The target is the transient receptor potential cation channel subfamily A member 1-like protein from Prunus, possibly just one domain of it.

Target sequence: MEPSLHEAARSGDVGFLRRMKDGDVSIDLLLQKTPKGNNTLHVAAEFKQIEFFKELDDQSSLFWATNEKGGTPLHVAARGGCDQVVKFLIEHTKKMLHVQEADEESRSTDSEAHKQLLQMTNLQ

Starting minibinder sequence: MSPSEAEEEKEELEERLRRVKELYELLMKLIEEVEEKGNVRAVEILIEVLKYYLRRIVKLIRELRSQ

Folding the sequences together gives this model.
């Protein structure tokens, strides 16, 4: 994982994320992992950085990616007793389910939200 | 420890138990919604998280009984 991204996740530097978004940040950069398989949200969960999750809420594949031990960011937050991050992740998942439900009622099922929900359990 | 200090400690544990139970209930509801969508793997992941919260509830109940 790029050291500046790791430090941003560790410290909760959402300004770094916003500069990445403004500079057309490559998806490959956000998909980088630590040697233990942690993505930027696993690191943010370990250091209780809830604002990092809010800034990346459109990157749902990061929310459900597994590390070397098979743990998601939600596992890391729950194991560390970070109830605010756990509550956010519950609400984020409900939001995704709600968007899928609205799409099924109003138009075809091939929405981005539906695709993101299916990705919650994808390997790598 | 004075009786008023013991009563305050008990009230703090009861409030903490209430908060942890609230998250447990939210997780249970989320699991039901995800199961309805047919995503078994997401259900399995959420159940693993639920087990952490159940252990915290049991620990807090034991602490309250020791008061």

Every structure and binding outcome here is a computed prediction, not a measurement.

Binder Glu22, in helix 1, grazes target Lys87, while binder Arg56, in helix 2, forms a salt bridge with target Asp83. Is predicted binding preserved, improved, or reduced following E22D and R56Y? Greatly reduced, and the variant cannot be placed reliably on the target. Tyrosine has no positive charge to offer the aspartate, a plausible cause, though the two substitutions cannot be separated.

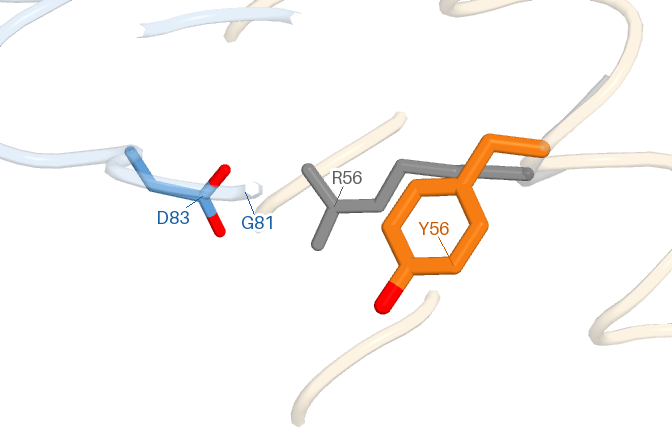
R56Y near target Gly81 and Asp83, with the old side chain gray, the new one orange and target residues blue. Dashes in these pictures mark polar contacts in a single prediction; some don't hold up in repeat predictions, and the text doesn't count them.

Binder Lys37, in helix 1, forms a salt bridge with target Glu104, and binder Glu48, in helix 2, packs against and hydrogen-bonds to target His75. Do K37M and E48L make the modelled association less stable? Yes, much less stable, with no dependable pose. Neither hydrophobic replacement can make the original polar bond, and either loss could be responsible.

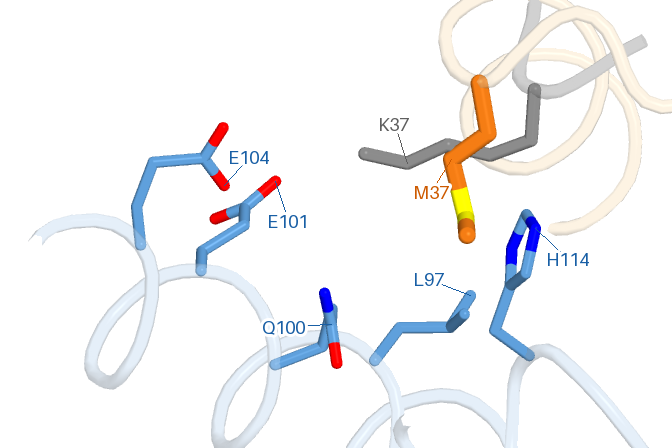
K37M with target Leu97, Gln100, Glu101, Glu104 and His114.

Binder Tyr53, in helix 2, rests on target Ala78 and Val86 and hydrogen-bonds to target Asp83. Is predicted binding impaired by Y53R? Yes, severely, and no convincing complex emerges. Arginine could in principle pair with the aspartate, but it probably makes a poor substitute for an aromatic ring against these nonpolar side chains.

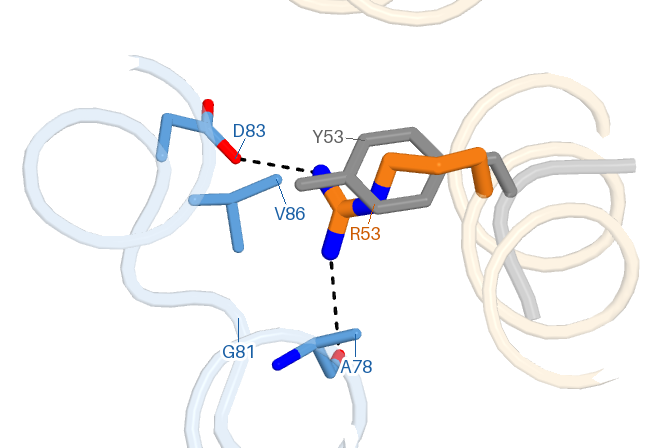
Y53R with target Ala78, Gly81, Asp83 and Val86.

Binder Asn39, in the loop between the helices, hydrogen-bonds to the backbone of target Leu117. Is predicted binding preserved, improved, or reduced following N39M? Improved, making this the best design so far and the basis for further substitutions. Methionine nestles against target Leu97, Leu117 and Leu123, and binder Lys37 also reaches that Leu97. Covering these leucines apparently outweighs losing the hydrogen bond, the Lys37 salt bridge to target Glu104, and the packing of binder Arg41 on target Thr121.

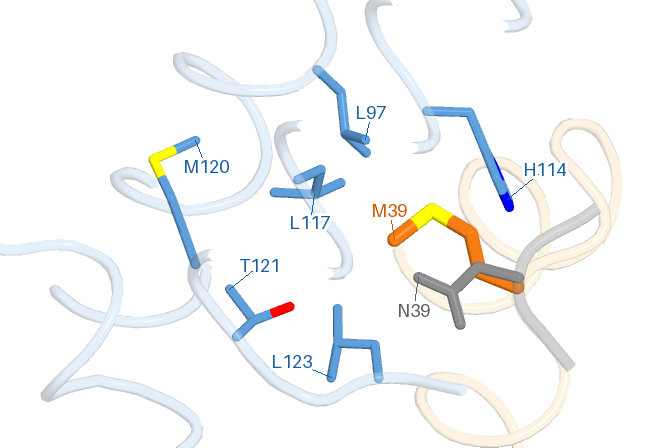
N39M with target Leu97, His114, Leu117, Met120, Thr121 and Leu123.

Binder Arg56 still pairs with target Asp83. Does R56K make the modelled association less stable? Yes, it becomes less stable. Lysine hydrogen-bonds to the backbone of target Ala78 instead, and binder Tyr53 gains packing on that alanine, but the salt bridge is gone. Positive charge alone seems insufficient: the aspartate may need arginine's reach and broad guanidinium group.

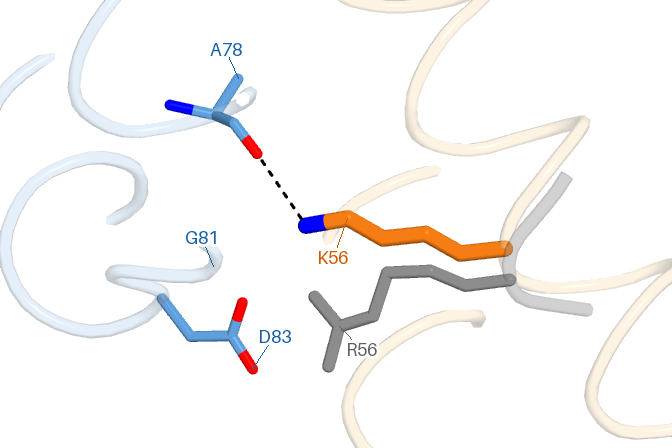
R56K with target Ala78, Gly81 and Asp83.

In helix 1, binder Leu30 lies against target Ile90 and Thr93, while binder Lys37 now touches target Leu97 and forms a salt bridge with target Glu101. Is predicted binding impaired by L30I and K37P? Yes, badly, leaving no reliable pose. Proline removes the charge and may distort the end of the helix, while isoleucine's branching could spoil the fit. Their separate effects are unknown.

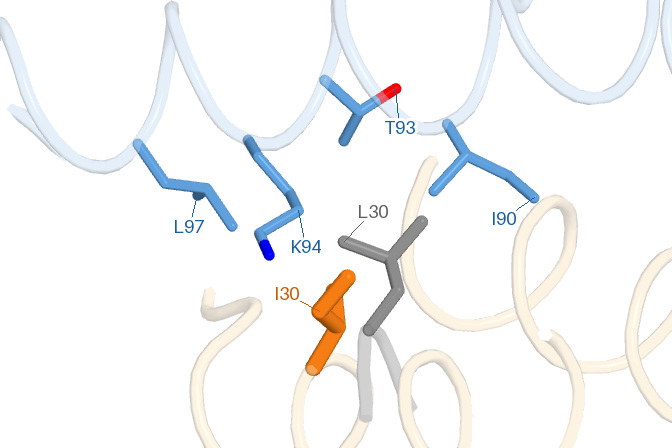
L30I, laid onto the earlier design's pose, with target Ile90, Thr93, Lys94 and Leu97.

Binder Val40, at the start of helix 2, only brushes target Leu123. Is predicted binding preserved, improved, or reduced following V40L? Reduced. Leucine skims target Leu123 and Gln124 without settling against either. These faint contacts do not explain the decline.

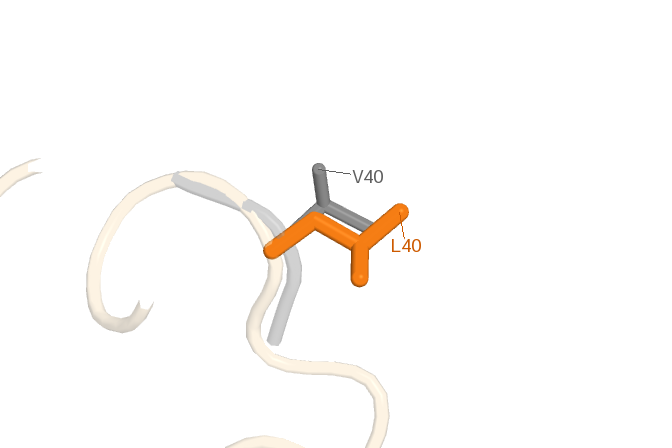
V40L, with no target residue close enough to be drawn.

In helix 1, binder Leu23 packs against target Asp83 and Lys87, and binder Glu33 forms a salt bridge with target Lys94. Do L23F and E33Q make the modelled association less stable? Yes, stability falls. Phenylalanine keeps the same partners, but neutral glutamine loses the salt bridge and just grazes target Leu97. Binder Leu26 also slips off target Ile90, and binder Lys37 stops packing on target Leu97 and Glu101. Either the added bulk or the missing charge could be loosening this helix's hold.

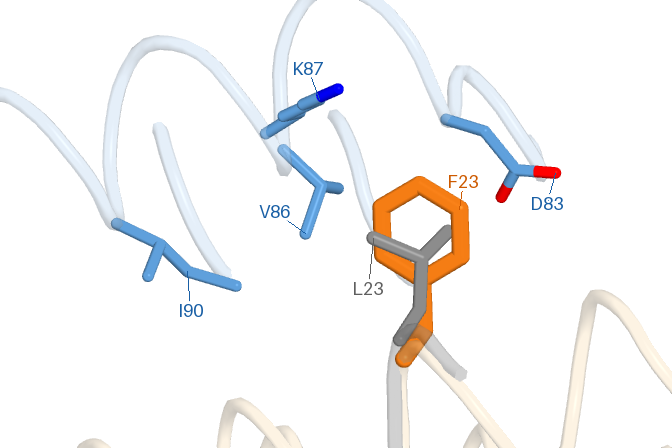
L23F with target Asp83, Val86, Lys87 and Ile90.

Binder Leu26, in helix 1, sits against target Ile90. Is predicted binding impaired by L26H? Yes, greatly. Histidine hardly reaches the isoleucine, and its polar ring probably suits this hydrophobic spot much less well than an aliphatic side chain.

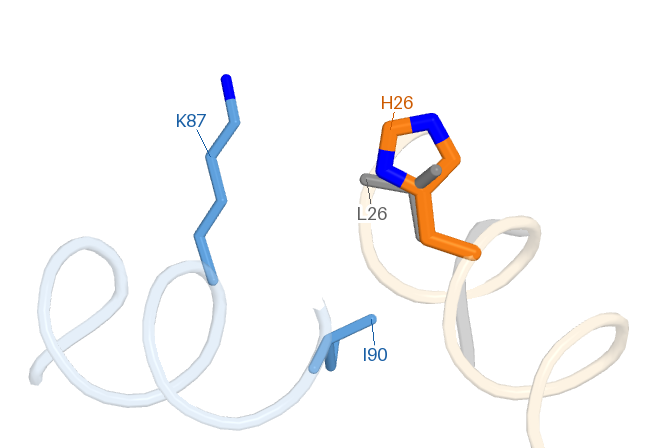
L26H with target Lys87 and Ile90.

Binder Glu33 retains its salt bridge with target Lys94 in the best design so far. Is predicted binding preserved, improved, or reduced following E33F? Sharply reduced, with no trustworthy placement on the target. Phenylalanine removes the negative charge, as glutamine did, and adds a bulky ring that may be hard to accommodate.

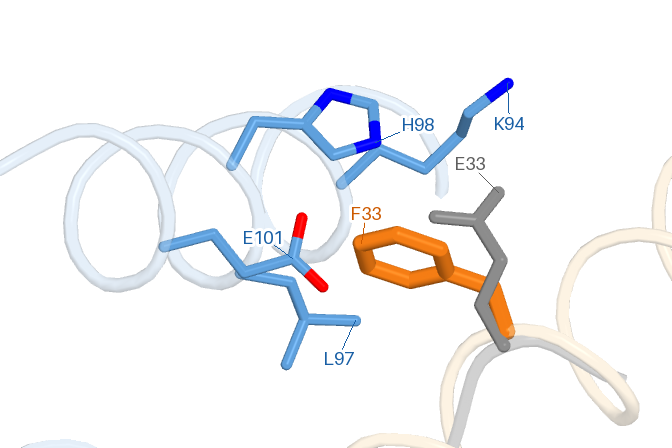
E33F, laid onto the earlier design's pose, with target Lys94, Leu97, His98 and Glu101.

Binder Leu26 contacts target Ile90, and binder Met39 covers target Leu97, Leu117 and Leu123. Do L26W and M39A make the modelled association less stable? Yes, far less stable, and the pose becomes uncertain. Tryptophan may crowd the isoleucine, while alanine is probably too short to cover the leucines. Either or both could be at fault.

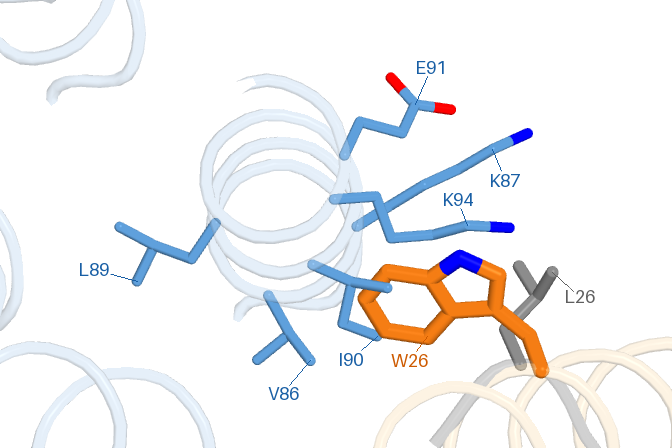
L26W, laid onto the earlier design's pose, with target Val86, Lys87, Leu89, Ile90, Glu91 and Lys94.

Binder Leu23 leans on target Asp83 and Lys87, while binder Ala42, in helix 2, touches target Leu123 and shares a backbone hydrogen bond with it. Is predicted binding impaired by L23I and A42L? Not at all; it's enhanced, and both substitutions carry forward in the best design so far. Ile23 keeps the same partners, and Leu42 keeps its own while adding target Trp64. Binder Glu33 gains packing on target Leu97, as does binder Tyr53 on target Ala78, whereas binder Met39 leaves Leu97 and binder Ile45 leaves Trp64. A fuller hydrophobic fit against the tryptophan is a plausible reason, but neither substitution is tested alone.

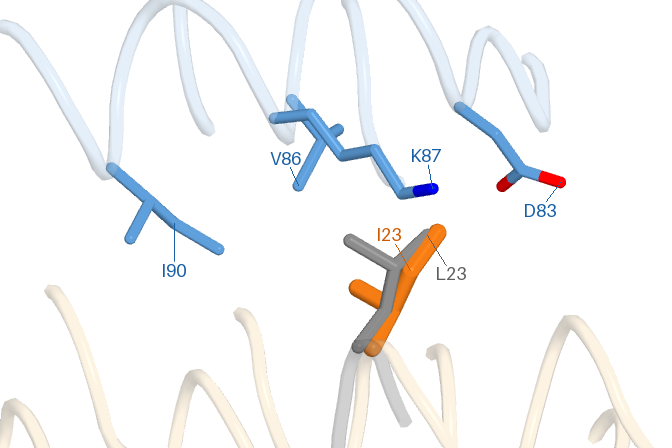
L23I with target Asp83, Val86, Lys87 and Ile90.

Binder Glu9, in helix 1, has no lasting contact with the target, and binder Glu48 hydrogen-bonds to target His75. Is predicted binding preserved, improved, or reduced following E9Y and E48D? Preserved, which is not enough to replace the best design so far. Tyr9 also stays clear of the target, while Asp48 keeps the hydrogen bond and packs against the histidine. Binder Val49 loses its contact with that histidine, and binder Ile45 regains target Trp64. The retained carboxylate probably explains the tolerance.

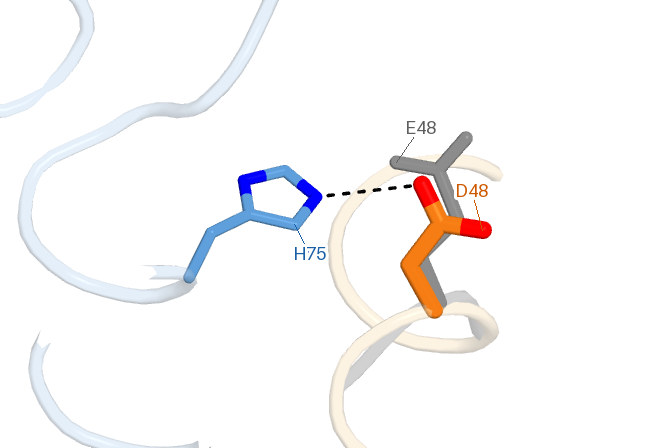
E48D with target His75.

Binder Val43, in helix 2, makes no consistent target contact. Does V43A make the modelled association less stable? No, stability is about the same, and valine stays. Alanine likewise has no steady partner, which is likely why trimming the side chain matters little. Nearby, binder Met39 regains target Leu97 and binder Glu48 packs on target His75, while binder Arg41 loses a backbone hydrogen bond to target Leu123.

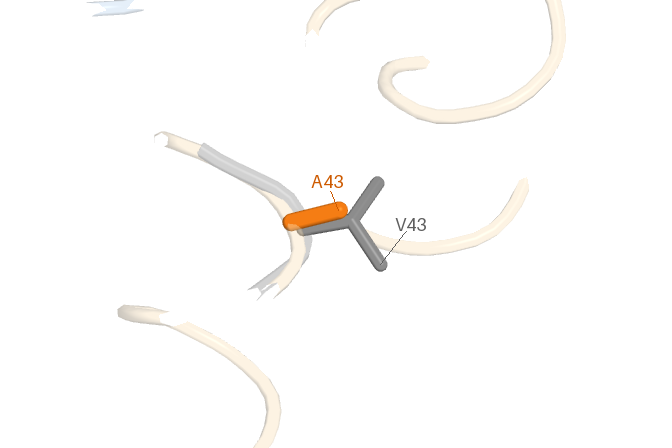
V43A, with no target residue close enough to be drawn.

Binder Leu26 now only grazes target Ile90. Binder Arg41, in helix 2, packs on target Leu123 and makes backbone hydrogen bonds with it and target Gln124. Is predicted binding impaired by L26I and R41K? No, it's preserved, and neither is adopted. Ile26 packs against the target isoleucine, while Lys41 touches both Leu123 and Gln124 but keeps only the bond to Leu123. Both substitutions conserve side-chain character, which may be all these positions require.

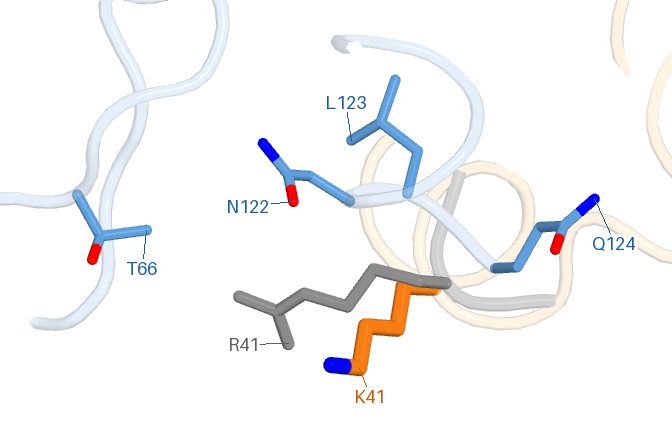
R41K with target Thr66, Asn122, Leu123 and Gln124.

Binder Glu48 still hydrogen-bonds to target His75. Is predicted binding preserved, improved, or reduced following E48D alone? Preserved, so glutamate remains. Aspartate again bonds to and packs against the histidine, while binder Val49 loses touch with it. Either length of acidic side chain seems to serve.

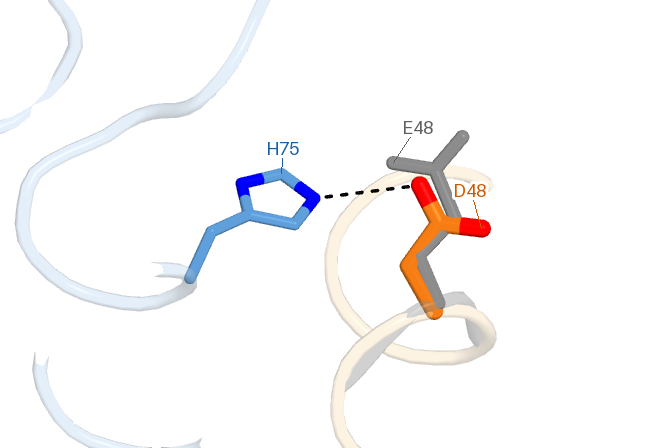
E48D with target His75.

Binder Tyr52, in helix 2, lies across target Ala78 and Arg79. Does Y52M make the modelled association less stable? No, stability hardly changes, and tyrosine is retained. Methionine covers both partners and adds target His75, while binder Glu33 loses contact with target Leu97. This position appears to need packing surface, which a flexible chain can supply as well as a ring.

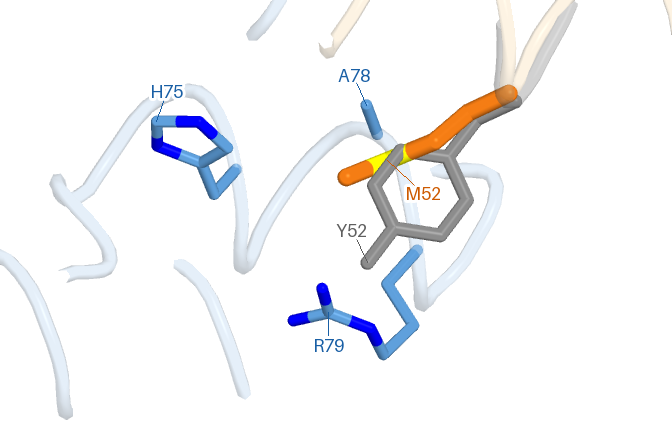
Y52M with target His75, Ala78 and Arg79.

Binder Arg19, in helix 1, has no stable partner on the target. Is predicted binding impaired by R19S? No, it's preserved, and the substitution is not carried forward. Serine has no such partner either, although binder Tyr53 gains packing on target Asp83. The arginine evidently contributes little to the interface.

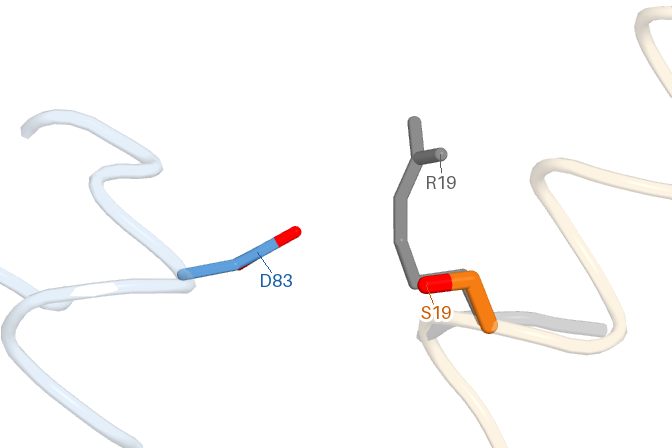
R19S with target Asp83.

Binder Glu36, in helix 1, makes no lasting target contact, and binder Tyr52 rests on target Ala78 and Arg79. Is predicted binding preserved, improved, or reduced following E36A and Y52M? Preserved, leaving the best design so far unchanged. Ala36 stays off the target, and Met52 again spans target His75, Ala78 and Arg79. Since Y52M alone is neutral too, Glu36 looks dispensable.

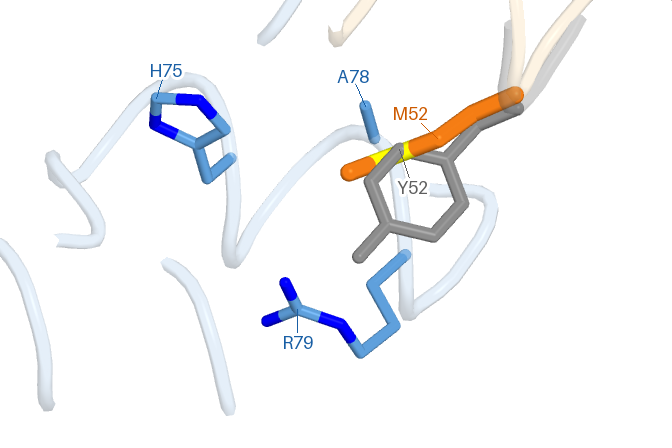
Y52M with target His75, Ala78 and Arg79.

The best design overall carries L23I, N39M and A42L. It has a confidently modelled interface and is predicted to bind far better than the starting design.

Final sequence: MSPSEAEEEKEELEERLRRVKEIYELLMKLIEEVEEKGMVRLVEILIEVLKYYLRRIVKLIRELRSQ

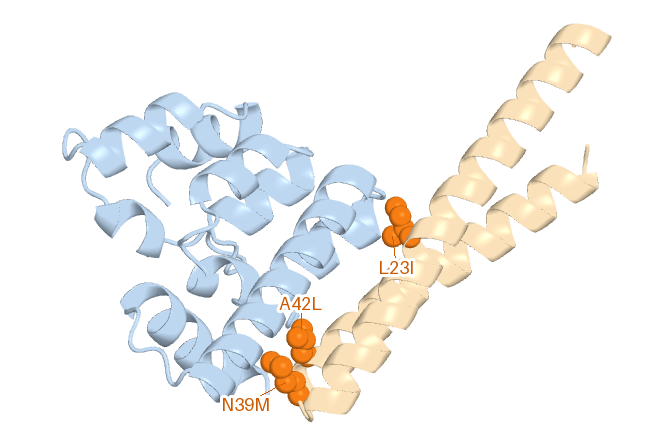
The whole final complex, with the target pale blue, the binder pale orange and side chains that differ from the start as orange spheres.

The predictions favor hydrophobic side chains around the binder's loop: Met39, which ends up against target Met120 and Leu123, and probably Leu42, against target Trp64 and Leu123. Backbone hydrogen bonds from binder positions 40 to 42 hold target Leu123 and Gln124. Along helix 1, they favor medium-sized aliphatic residues at 23, 26, 27 and 30, facing the target surface around Lys87, Ile90 and Thr93, along with glutamate at 33.

In helix 2, they favor Tyr53 over target Ala78 and Val86, with Tyr53 and Arg56 both engaging target Asp83. Binder Ile45 and Val49 pack around target His75, which pairs with either acidic residue at 48. Position 52 accepts tyrosine or methionine, and positions 9, 19, 36 and 43 tolerate the changes tried.

The clearest things to avoid, according to the predictions, are histidine at 26, phenylalanine at 33 and arginine at 53, followed by leucine at 40 and lysine at 56. Proline at 37, tryptophan at 26 and alanine at 39 are also suspect, though each is seen only alongside another substitution.